The target is the chaperone protein Skp from Gammaproteobacteria.

Target sequence: MKFSKLIAAAVMVFWVCGASAEGRIAVFDIEAAVLNTDVAKKRLTAMRNQAEYKKNVSELEALKKNYDKQVEQFQRDFDILSAEQRQATKNKIDTARDDGEHLARKIEAANQQEAQSILQELGPKLQKLLPDLIKAENIGLLLPRKQVLHADASFDITAKVADKLNQAK

Starting minibinder sequence: QSKSSLFSHAPLARAIMKRAKSSDAIDEAIEMVEEILESAEEAGDPDEFEEVEEVLEELKRRRERRRAAA

The two are predicted to dock like this:
């Protein structure tokens, strides 16, 4: 009996000692961390305040309103239009949609182009800070969030990476 | 995104179907909705494509009912 109690105590101590070397598991979203920085927010705001960007957004809003009005009018008038008038009206609606979709893609491309430029600017700073952050947070395994099927919020350090990027100014 | 496109194809297809009453209007509506289906396919939105496809199938069913009644 005394030997079994000593063995049980030794096993419990061994368990505690054996667990001391493990680092944390963490994930982060690289794009989200970079784009949530103060530099990124300022650059995106500045790009969206450019006259060309604002003009394109205003034109898109006007095209949307015109498209919706044309569809609504076509729905009301369909029965009283000739076959030729129905086709002509549909052609006008198709043109309005194509113009609007082109402009929407142009606006999205401007946002994506600026985001990509921001990632290229801040990438070197991120590479420099990661080793220190990994050590400071006792991270044993760091994974890109977009390649992980699931991680609880407590594993996600995206906001912390963004905060560190802001500090590196 | 796909289901929130500002210039959705399905509302136009449904508007055409709702108003197409006569046999000639149904035939014309089928041609128009077939063109819309091609546009929805090119846009790469599977939900929009399915919605437009359902409209086209309903129009074809209406055409068959009218032909059977004649």
């Amino acid at each position: 009996m005394k030997f079994s109690k000593l063995i049980a105590a030794a096993v419990m101590v061994f368990w505690v000692c054996g667990a001391s070397a493990e680092g944390r598991i963490a994930v982060f979203d690289i794009e989200a961390a970079v784009l949530n920085t103060d530099v990124a927010k300022k650059r995106l705001t500045a790009m969206r305040n450019q006259a060309e960007y604002k003009k394109n957004v205003s034109e898109l809003e006007a095209l949307k309103k015109n498209y919706d009005k044309q569809v609504e009018q076509f729905q009301r008038d369909f029965d009283i239009l000739s076959a030729e008038q129905r086709q002509a009206t549909k052609n006008k609606i198709d043109t309005a949609r194509d113009d609007g979709e082109h402009l929407a893609r142009k606006i999205e491309a401007a946002n994506q182009q600026e985001a990509q430029s921001i990632l290229q600017e801040l990438g070197p700073k991120l590479q420099k800070l990661l080793p220190d952050l990994i050590k400071a947070e006792n991270i044993g395994l760091l994974l890109p969030r977009k390649q992980v099927l699931h991680a609880d919020a407590s594993f996600d350090i995206t906001a912390k990476v963004a905060d560190k990027l802001n500090q590196a100014k | 995104q796909s289901k929130s496109s500002l210039f959705s194809h399905a509302p136009l297809a449904r508007a055409i179907m709702k108003r197409a009453k006569s046999s000639d209007a149904i035939d014309e509506a089928i041609e128009m909705v077939e063109e819309i289906l091609e546009s929805a396919e090119e846009a790469g939105d599977p939900d929009e494509f399915e919605e437009v496809e359902e409209v086209l199938e309903e129009l074809k069913r209406r055409r068959e009912r009218r032909r059977a009644a004649a």

Every structure and binding outcome here comes from a computed prediction, not a measurement.

The first variant changes binder alanine 20 to methionine and serine 39 to tryptophan, and it underperforms the starting design in silico. Originally Ala20, in a loop, only grazes Skp Phe78, and Ser39, on helix 2, only grazes Skp Arg97. The larger side chains may not fit, but the variant cannot be placed reliably enough to tell. The starting design remains the parent, the best design so far and the one that receives further substitutions.

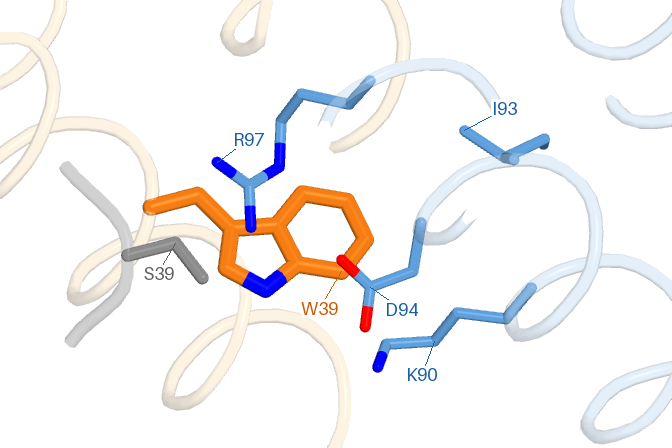
Serine 39 to tryptophan near Skp Lys90, Ile93, Asp94 and Arg97, with the old side chain gray, the new one orange and target residues blue. Each close-up shows one of several predicted models, with close polar atoms joined by dashes; only those that persist from model to model count as bonds in the text.

Changing arginine 19 to lysine, on binder helix 1, leaves predicted binding about the same. Lysine still lies against Skp Gln75 and Phe78 and forms a salt bridge with Asp79. It lacks arginine's hydrogen bond to the Gln75 backbone, which therefore seems dispensable. The parent is kept.

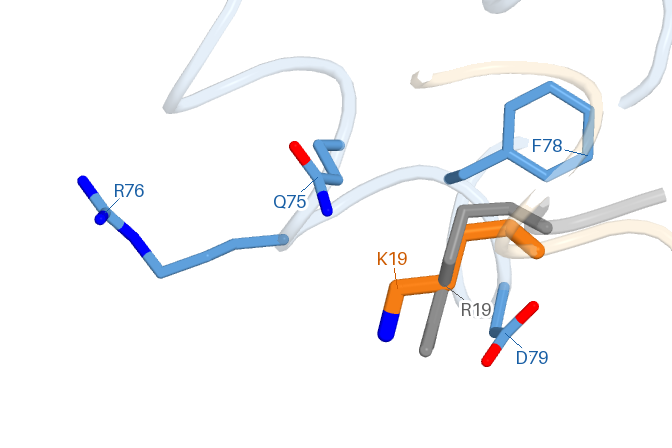
Arginine 19 to lysine, beside Skp Gln75, Phe78 and Asp79.

With phenylalanine 7 to valine and glutamate 28 to proline, the modelled interface deteriorates sharply. In the parent, Phe7 reaches from the binder's N-terminal loop into a pocket lined by Skp Leu60, Leu63, Lys64, Tyr67, Arg97, Gly100 and Glu101, while binder Glu28 pairs with Skp Arg86. No dependable pose emerges for the variant. Valine may underfill the pocket, and proline removes a charge and could distort helix 2.

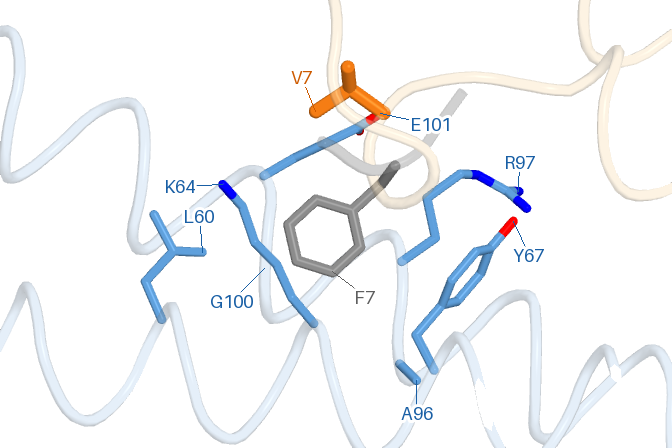
Phenylalanine 7 to valine, among Skp Leu60, Lys64, Tyr67 and Arg97.

A variant combining lysine 3 to leucine with arginine 19 to lysine outperforms the parent in silico. Lys3, in the N-terminal loop, has no lasting contact, whereas Leu3 nestles against Skp Leu60, Ala104, Ile107 and Glu108 and makes a backbone hydrogen bond to Glu108. Binder Lys19 stays against Skp Gln75 and Phe78, here without the salt bridge. Since that substitution is neutral alone, the gain probably comes from leucine covering a largely nonpolar patch. Both are carried forward.

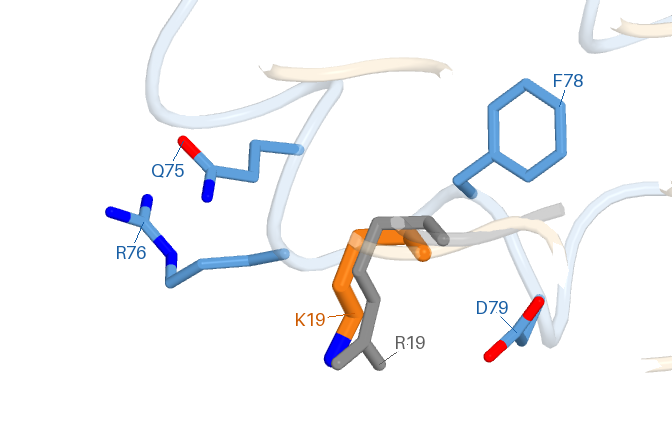
Arginine 19 to lysine, with Skp Gln75, Arg76, Phe78 and Asp79.

Leucine 3 to phenylalanine, together with leucine 12 to lysine, is predicted to weaken binding greatly. The parent's Leu12, on helix 1, rests on Skp Phe74 and Ile93, a hydrophobic surface ill suited to a charge. A rigid ring might also fit the patch around Skp Leu60 less well than Leu3 does. The variant's position on Skp is uncertain, so both ideas remain inferences, and neither substitution is kept.

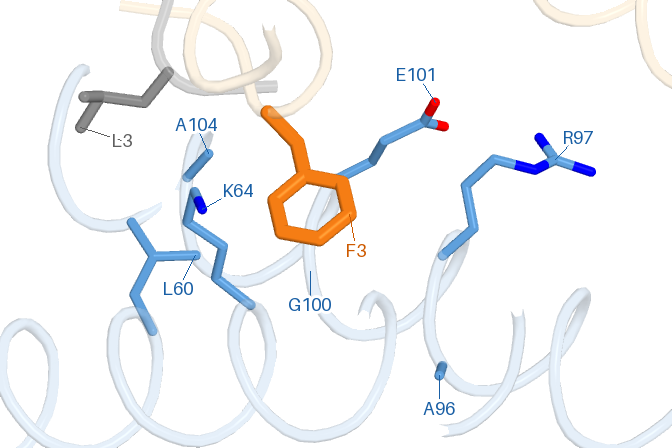
Leucine 3 to phenylalanine, near Skp Leu60, Lys64, Glu101 and Ala104.

When histidine 9 changes to proline and alanine 43 to lysine, the modelled interface improves. Pro9 keeps histidine's contact with Skp Arg97 and may steady the start of helix 1. On helix 2, where alanine has no regular partner, Lys43 forms salt bridges with Skp Asp98 and Glu101, although it also approaches the positive Arg97. Binder Ile16 and Met32 lose some packing. Either the charge pairing or the stiffer backbone could explain the gain, and both substitutions pass into the parent.

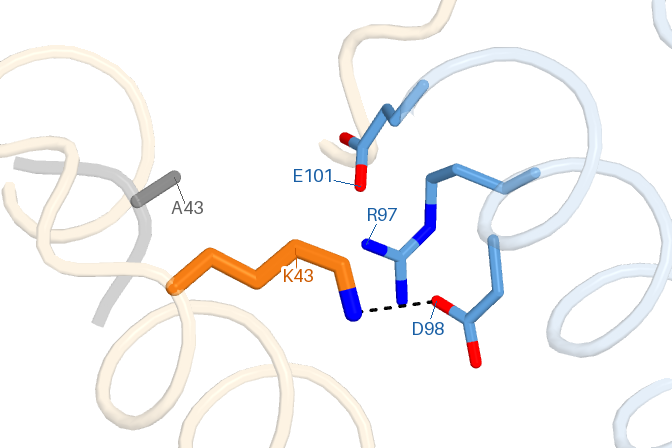
Alanine 43 to lysine, beside Skp Arg97, Asp98 and Glu101.

The variant with leucine 12 to aspartate and methionine 32 to phenylalanine underperforms by a wide margin in silico. Asp12 gives up leucine's packing against Skp Phe74 and Ile93 and makes a backbone hydrogen bond to Gln75. Phe32, on helix 2, adds Skp Phe74 to methionine's contacts with Phe78 and Lys90. The binder also shifts, rearranging its backbone bonds to Skp Tyr67. Losing a hydrophobic anchor at position 12 is a plausible cause, though the substitutions are not separated.

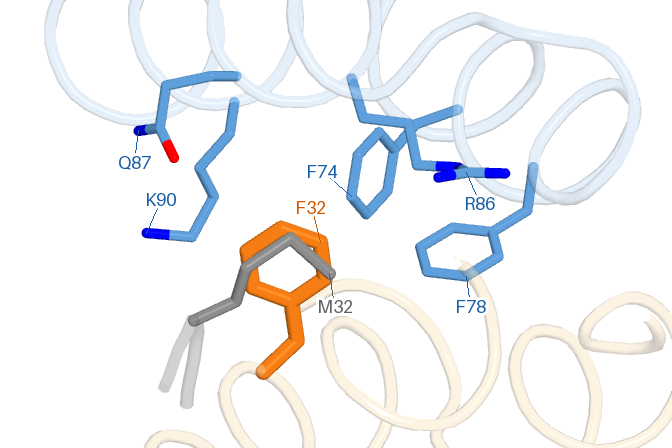
Methionine 32 to phenylalanine, near Skp Phe74, Phe78 and Lys90.

Phenylalanine 7 to aspartate, paired with leucine 12 to methionine, is predicted to weaken binding severely. The variant yields no trustworthy arrangement to inspect. Methionine preserves the nonpolar character facing Skp Phe74 and Ile93, while aspartate offers a small, charged group to the pocket around Skp Leu63 and Tyr67. Chemistry makes aspartate the likelier cause, and the parent stands.

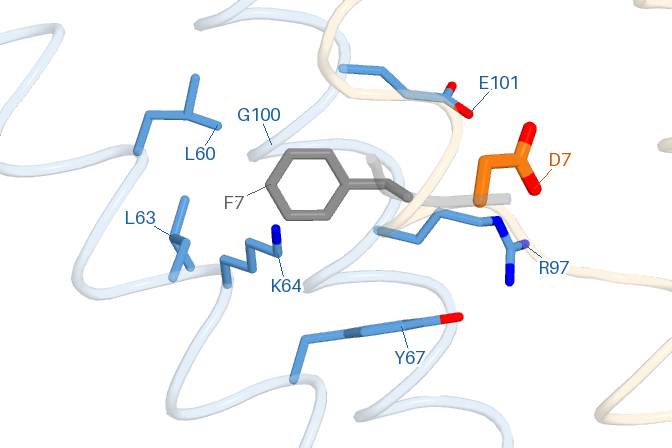
Phenylalanine 7 to aspartate, among Skp Leu60, Leu63, Tyr67 and Arg97.

On its own, serine 4 to valine is predicted to strengthen binding. This loop position touches Skp Glu101 both before and after, so the contacts do not explain the gain. Valine's branched side chain might restrict the loop or cover more of the glutamate's carbon chain. Val4 is carried forward.

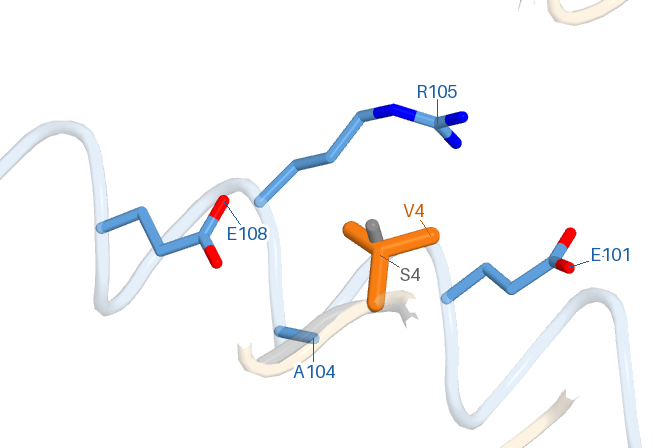
Serine 4 to valine, near Skp Glu101, Ala104, Arg105 and Glu108.

After lysine 43 to histidine and leucine 3 to lysine, the modelled interface deteriorates markedly. His43 makes hydrogen bonds to Skp Asp98 and Glu101 in place of salt bridges. Lys3 loses leucine's hold on Skp Leu60, Ala104, Ile107 and Glu108, and neighbouring binder Val4 comes away from Glu101. This agrees with the earlier sign that leucine secures the loop, although weaker charge pairing at position 43 may contribute.

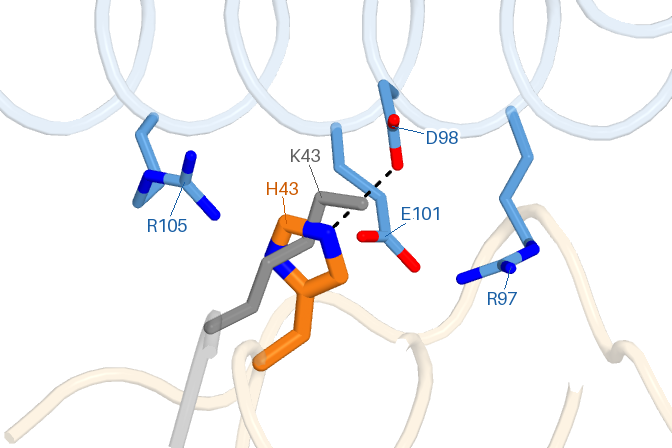
Lysine 43 to histidine, beside Skp Arg97, Asp98, Glu101 and Arg105.

Serine 8 to alanine with glutamate 35 to glutamine underperforms the parent in silico. The hydrogen bond from binder position 8 to Skp Tyr67 survives, as it uses the backbone. On helix 2, Gln35 still bonds to Skp Gln87, but the salt bridge to Lys90 becomes an ordinary hydrogen bond. Binder Met32 also trades Skp Phe78 for Phe74 and Arg86. The lost charge pair may be the cost, though an effect of alanine on the loop cannot be excluded.

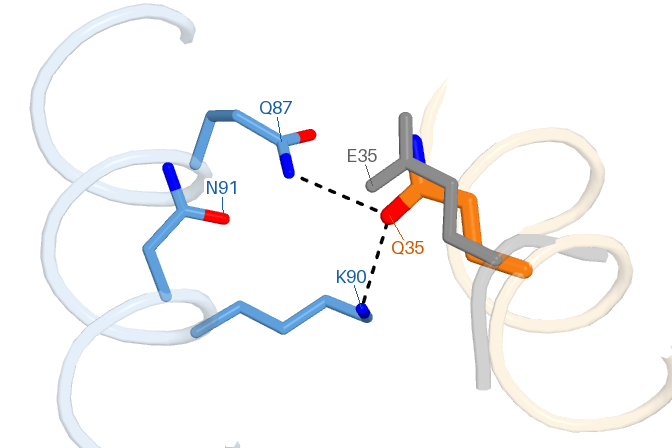
Glutamate 35 to glutamine, with Skp Gln87, Lys90 and Asn91.

Changing arginine 14 to lysine and lysine 43 to arginine makes little difference in silico. Position 14, on helix 1, does not engage Skp consistently with either side chain. Arg43 keeps the salt bridges to Skp Asp98 and Glu101 and adds packing against Asp98, but it lies near Skp Arg105 as well as Arg97. Extra contact and extra repulsion may cancel, and neither substitution is adopted.

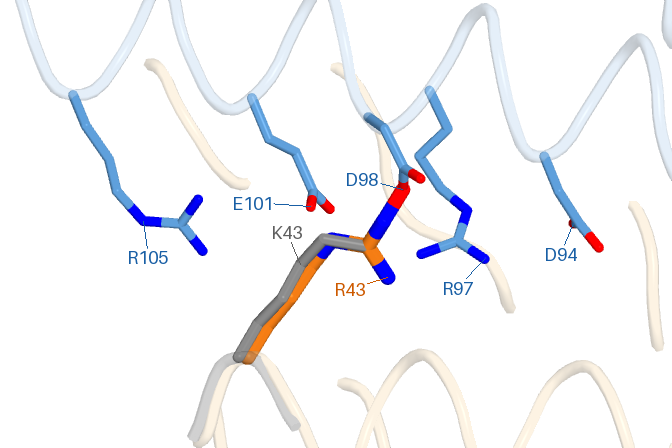
Lysine 43 to arginine, near Skp Arg97, Asp98, Glu101 and Arg105.

With phenylalanine 7 to lysine and serine 8 to aspartate, binding is predicted to weaken drastically. In the parent these loop residues supply the ring in the Skp pocket and the backbone bond to Skp Tyr67. The variant has no well-defined placement, so its contacts are unknown. Adjacent charges would presumably be costly to strip of water in this partly hydrophobic site.

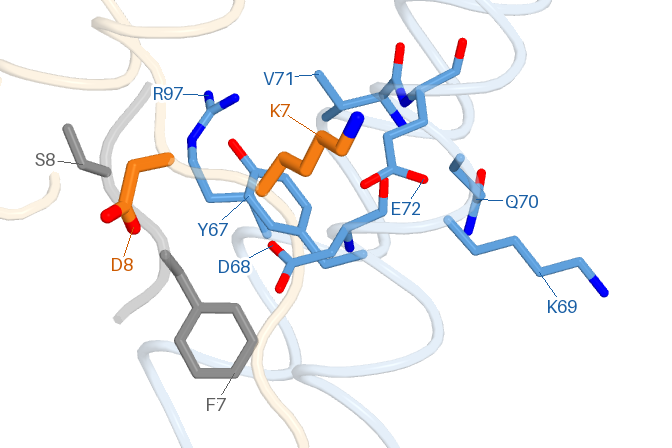
Phenylalanine 7 to lysine and serine 8 to aspartate, laid onto the parent's pose near Skp Tyr67, Val71 and Arg97.

A variant carrying lysine 19 to methionine and methionine 32 to phenylalanine underperforms in silico. Met19 touches Skp Gln75 but loses lysine's salt bridge to Asp79 and its contact with Phe78. Phe32 spreads across Skp Phe74, Phe78, Arg86, Gln87 and Lys90, and binder Leu12, Ile16 and Ala20 gain packing. Meanwhile binder Pro9 leaves Skp Arg97, and binder Glu35 loses its bond to Gln87. The added nonpolar contact apparently fails to repay these losses, and the parent is unchanged.

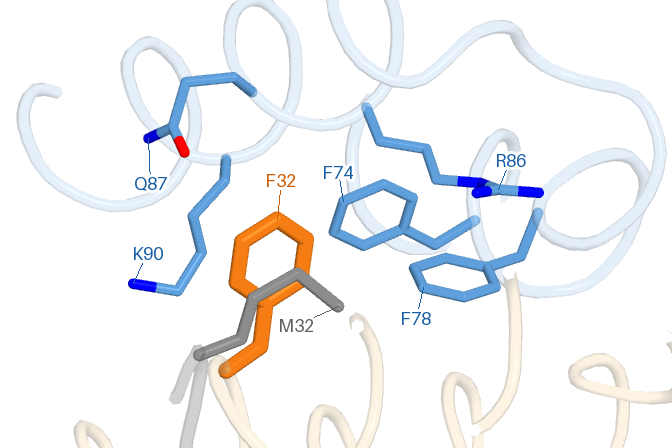
Methionine 32 to phenylalanine, among Skp Phe74, Phe78, Arg86, Gln87 and Lys90.

With alanine 25 to valine and isoleucine 36 to leucine, both on helix 2, the modelled interface improves. Val25 reaches Skp Phe78, which alanine does not reliably do, and Leu36 lies against Skp Lys90 as isoleucine does. Elsewhere, binder Val4 picks up Skp Ala104, while binder Lys43 loses both its bridge to Skp Asp98 and its closeness to Arg97. Better coverage of Phe78 is a reasonable explanation, but neither substitution is tested alone. This variant becomes the parent.

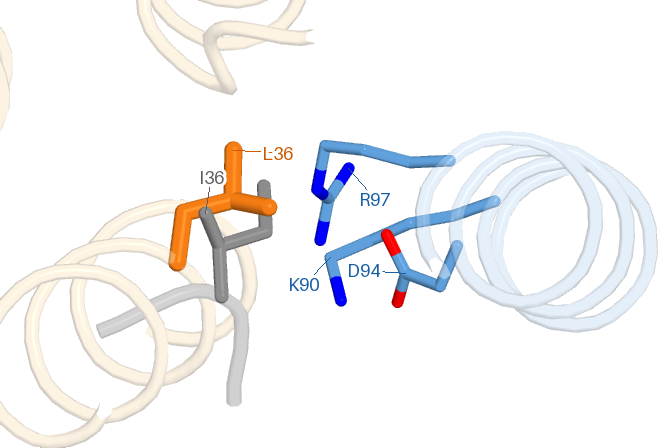
Isoleucine 36 to leucine, beside Skp Lys90, Asp94 and Arg97.

Aspartate 47 to arginine, on binder helix 3, performs on a par with the parent in silico. Neither residue holds a contact with Skp, which probably explains why reversing the charge matters so little. Binder Val4 loses some packing and Lys43 again nears Skp Arg97, with no clear net effect. The parent keeps Asp47.

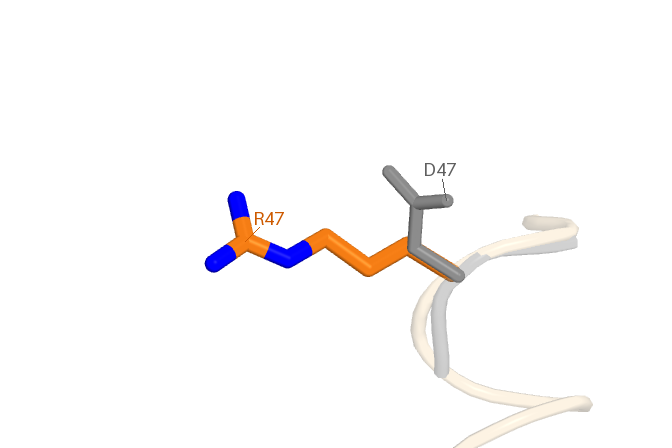
Aspartate 47 to arginine, with no Skp residue close enough to draw.

Phenylalanine 7 to asparagine plus serine 8 to tryptophan underperforms heavily in silico. Asn7 disengages, and Trp8 takes over the pocket, meeting Skp Leu60, Leu63, Lys64, Tyr67, Arg97, Gly100 and Glu101 while keeping the backbone bond to Tyr67. However, binder Leu3 loses its packing and hydrogen bond with Skp Glu108, and binder Val4 leaves Glu101. Filling the pocket from the next position seems to pull the loop out of register, so an aromatic ring there is not sufficient by itself.

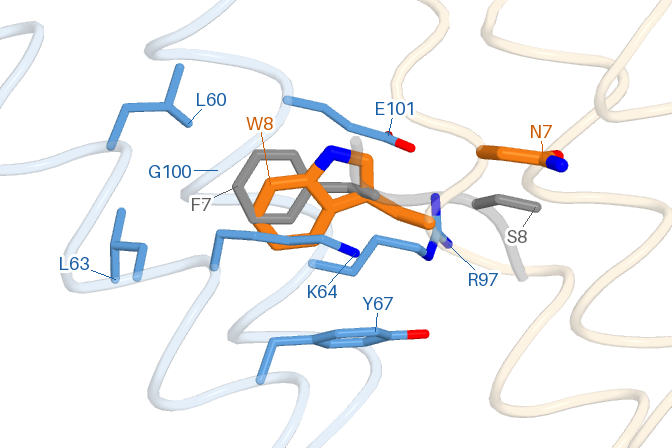
Phenylalanine 7 to asparagine and serine 8 to tryptophan, among Skp Leu60, Leu63, Tyr67 and Arg97.

The single substitution valine 25 to tryptophan is predicted to weaken binding greatly. Trp25 retains the contact with Skp Phe78 and extends to Asp79, but binder Met32 moves off Phe78 and onto Skp Arg86. Binder Lys43 regains its bridge to Skp Asp98, without rescuing the result. The bulky ring probably disturbs the packing around Phe78, which valine can share with methionine. Val25 stays.

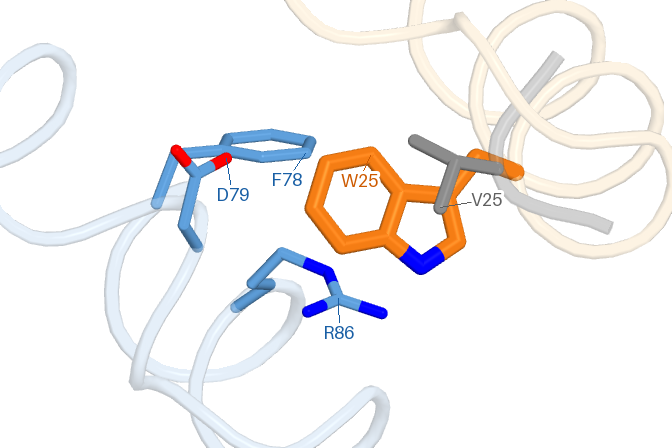
Valine 25 to tryptophan, near Skp Phe78, Asp79 and Arg86.

Changing serine 2 to histidine leaves predicted binding essentially level. Ser2, near the tip of the binder's loop, forms a hydrogen bond with Skp Glu108, and His2 reaches the same residue through a backbone bond. One link appears to stand in for the other, and the parent is retained.

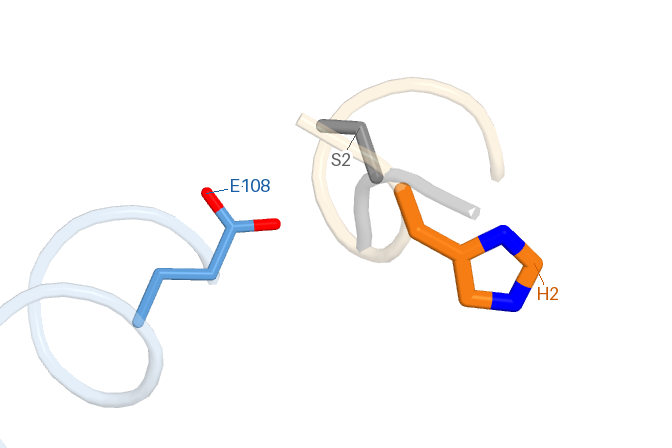
Serine 2 to histidine, beside Skp Glu108.

The best design overall is the parent carrying Leu3, Val4, Pro9, Lys19, Val25, Leu36 and Lys43. It far outperforms the starting design in silico, and its interface is modelled with confidence.

Final sequence: QSLVSLFSPAPLARAIMKKAKSSDVIDEAIEMVEELLESAEEKGDPDEFEEVEEVLEELKRRRERRRAAA

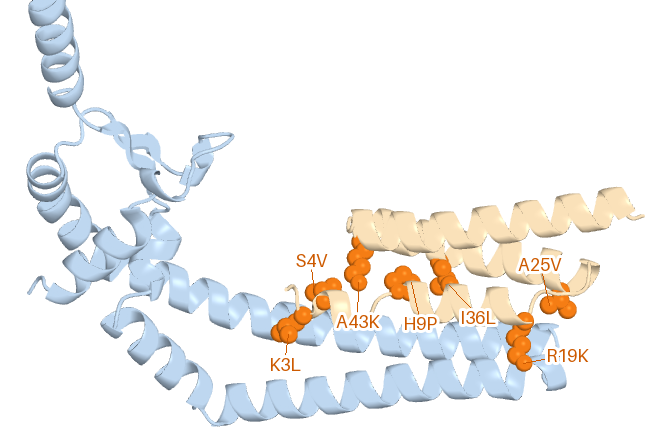
The final complex, with Skp pale blue, the binder pale orange and side chains that differ from the start as orange spheres.

Against Skp, the predictions favor a binder whose N-terminal loop is held by hydrophobic side chains. Leucine at position 3 covers Skp Leu60, Ala104 and Ile107, valine suits position 4, and phenylalanine at 7 fills the pocket between Skp Leu63, Tyr67 and Arg97. Backbone hydrogen bonds from binder positions 3, 6 and 8 tie the loop to Skp Glu108, Lys64 and Tyr67. Every variant lacking Phe7 fares far worse in silico, though each also carries a second substitution.

Along the helices, the models favor moderately sized nonpolar residues: Leu12 against Skp Phe74 and Ile93, Ile16 against Phe74, Val25 and Met32 around Skp Phe78, and Leu36 along Skp Lys90. Complementary charges border this surface, with lysine or arginine at binder positions 19 and 43 facing Skp Asp79 and Glu101, and glutamates at 28 and 35 facing Skp Arg86 and Lys90. Pro9 and Lys43 are supported only as a pair, as are Val25 and Leu36.

The predictions disfavor tryptophan at binder position 25 and, on the evidence of paired substitutions, charges at 3, 7 or 12, moving the loop's aromatic ring from 7 to 8, and removing the charge at 19 or 35. Phenylalanine at 32 touches more of Skp, yet both variants containing it underperform in silico, so a larger side chain is best judged by what its neighbours lose as well as by what it gains.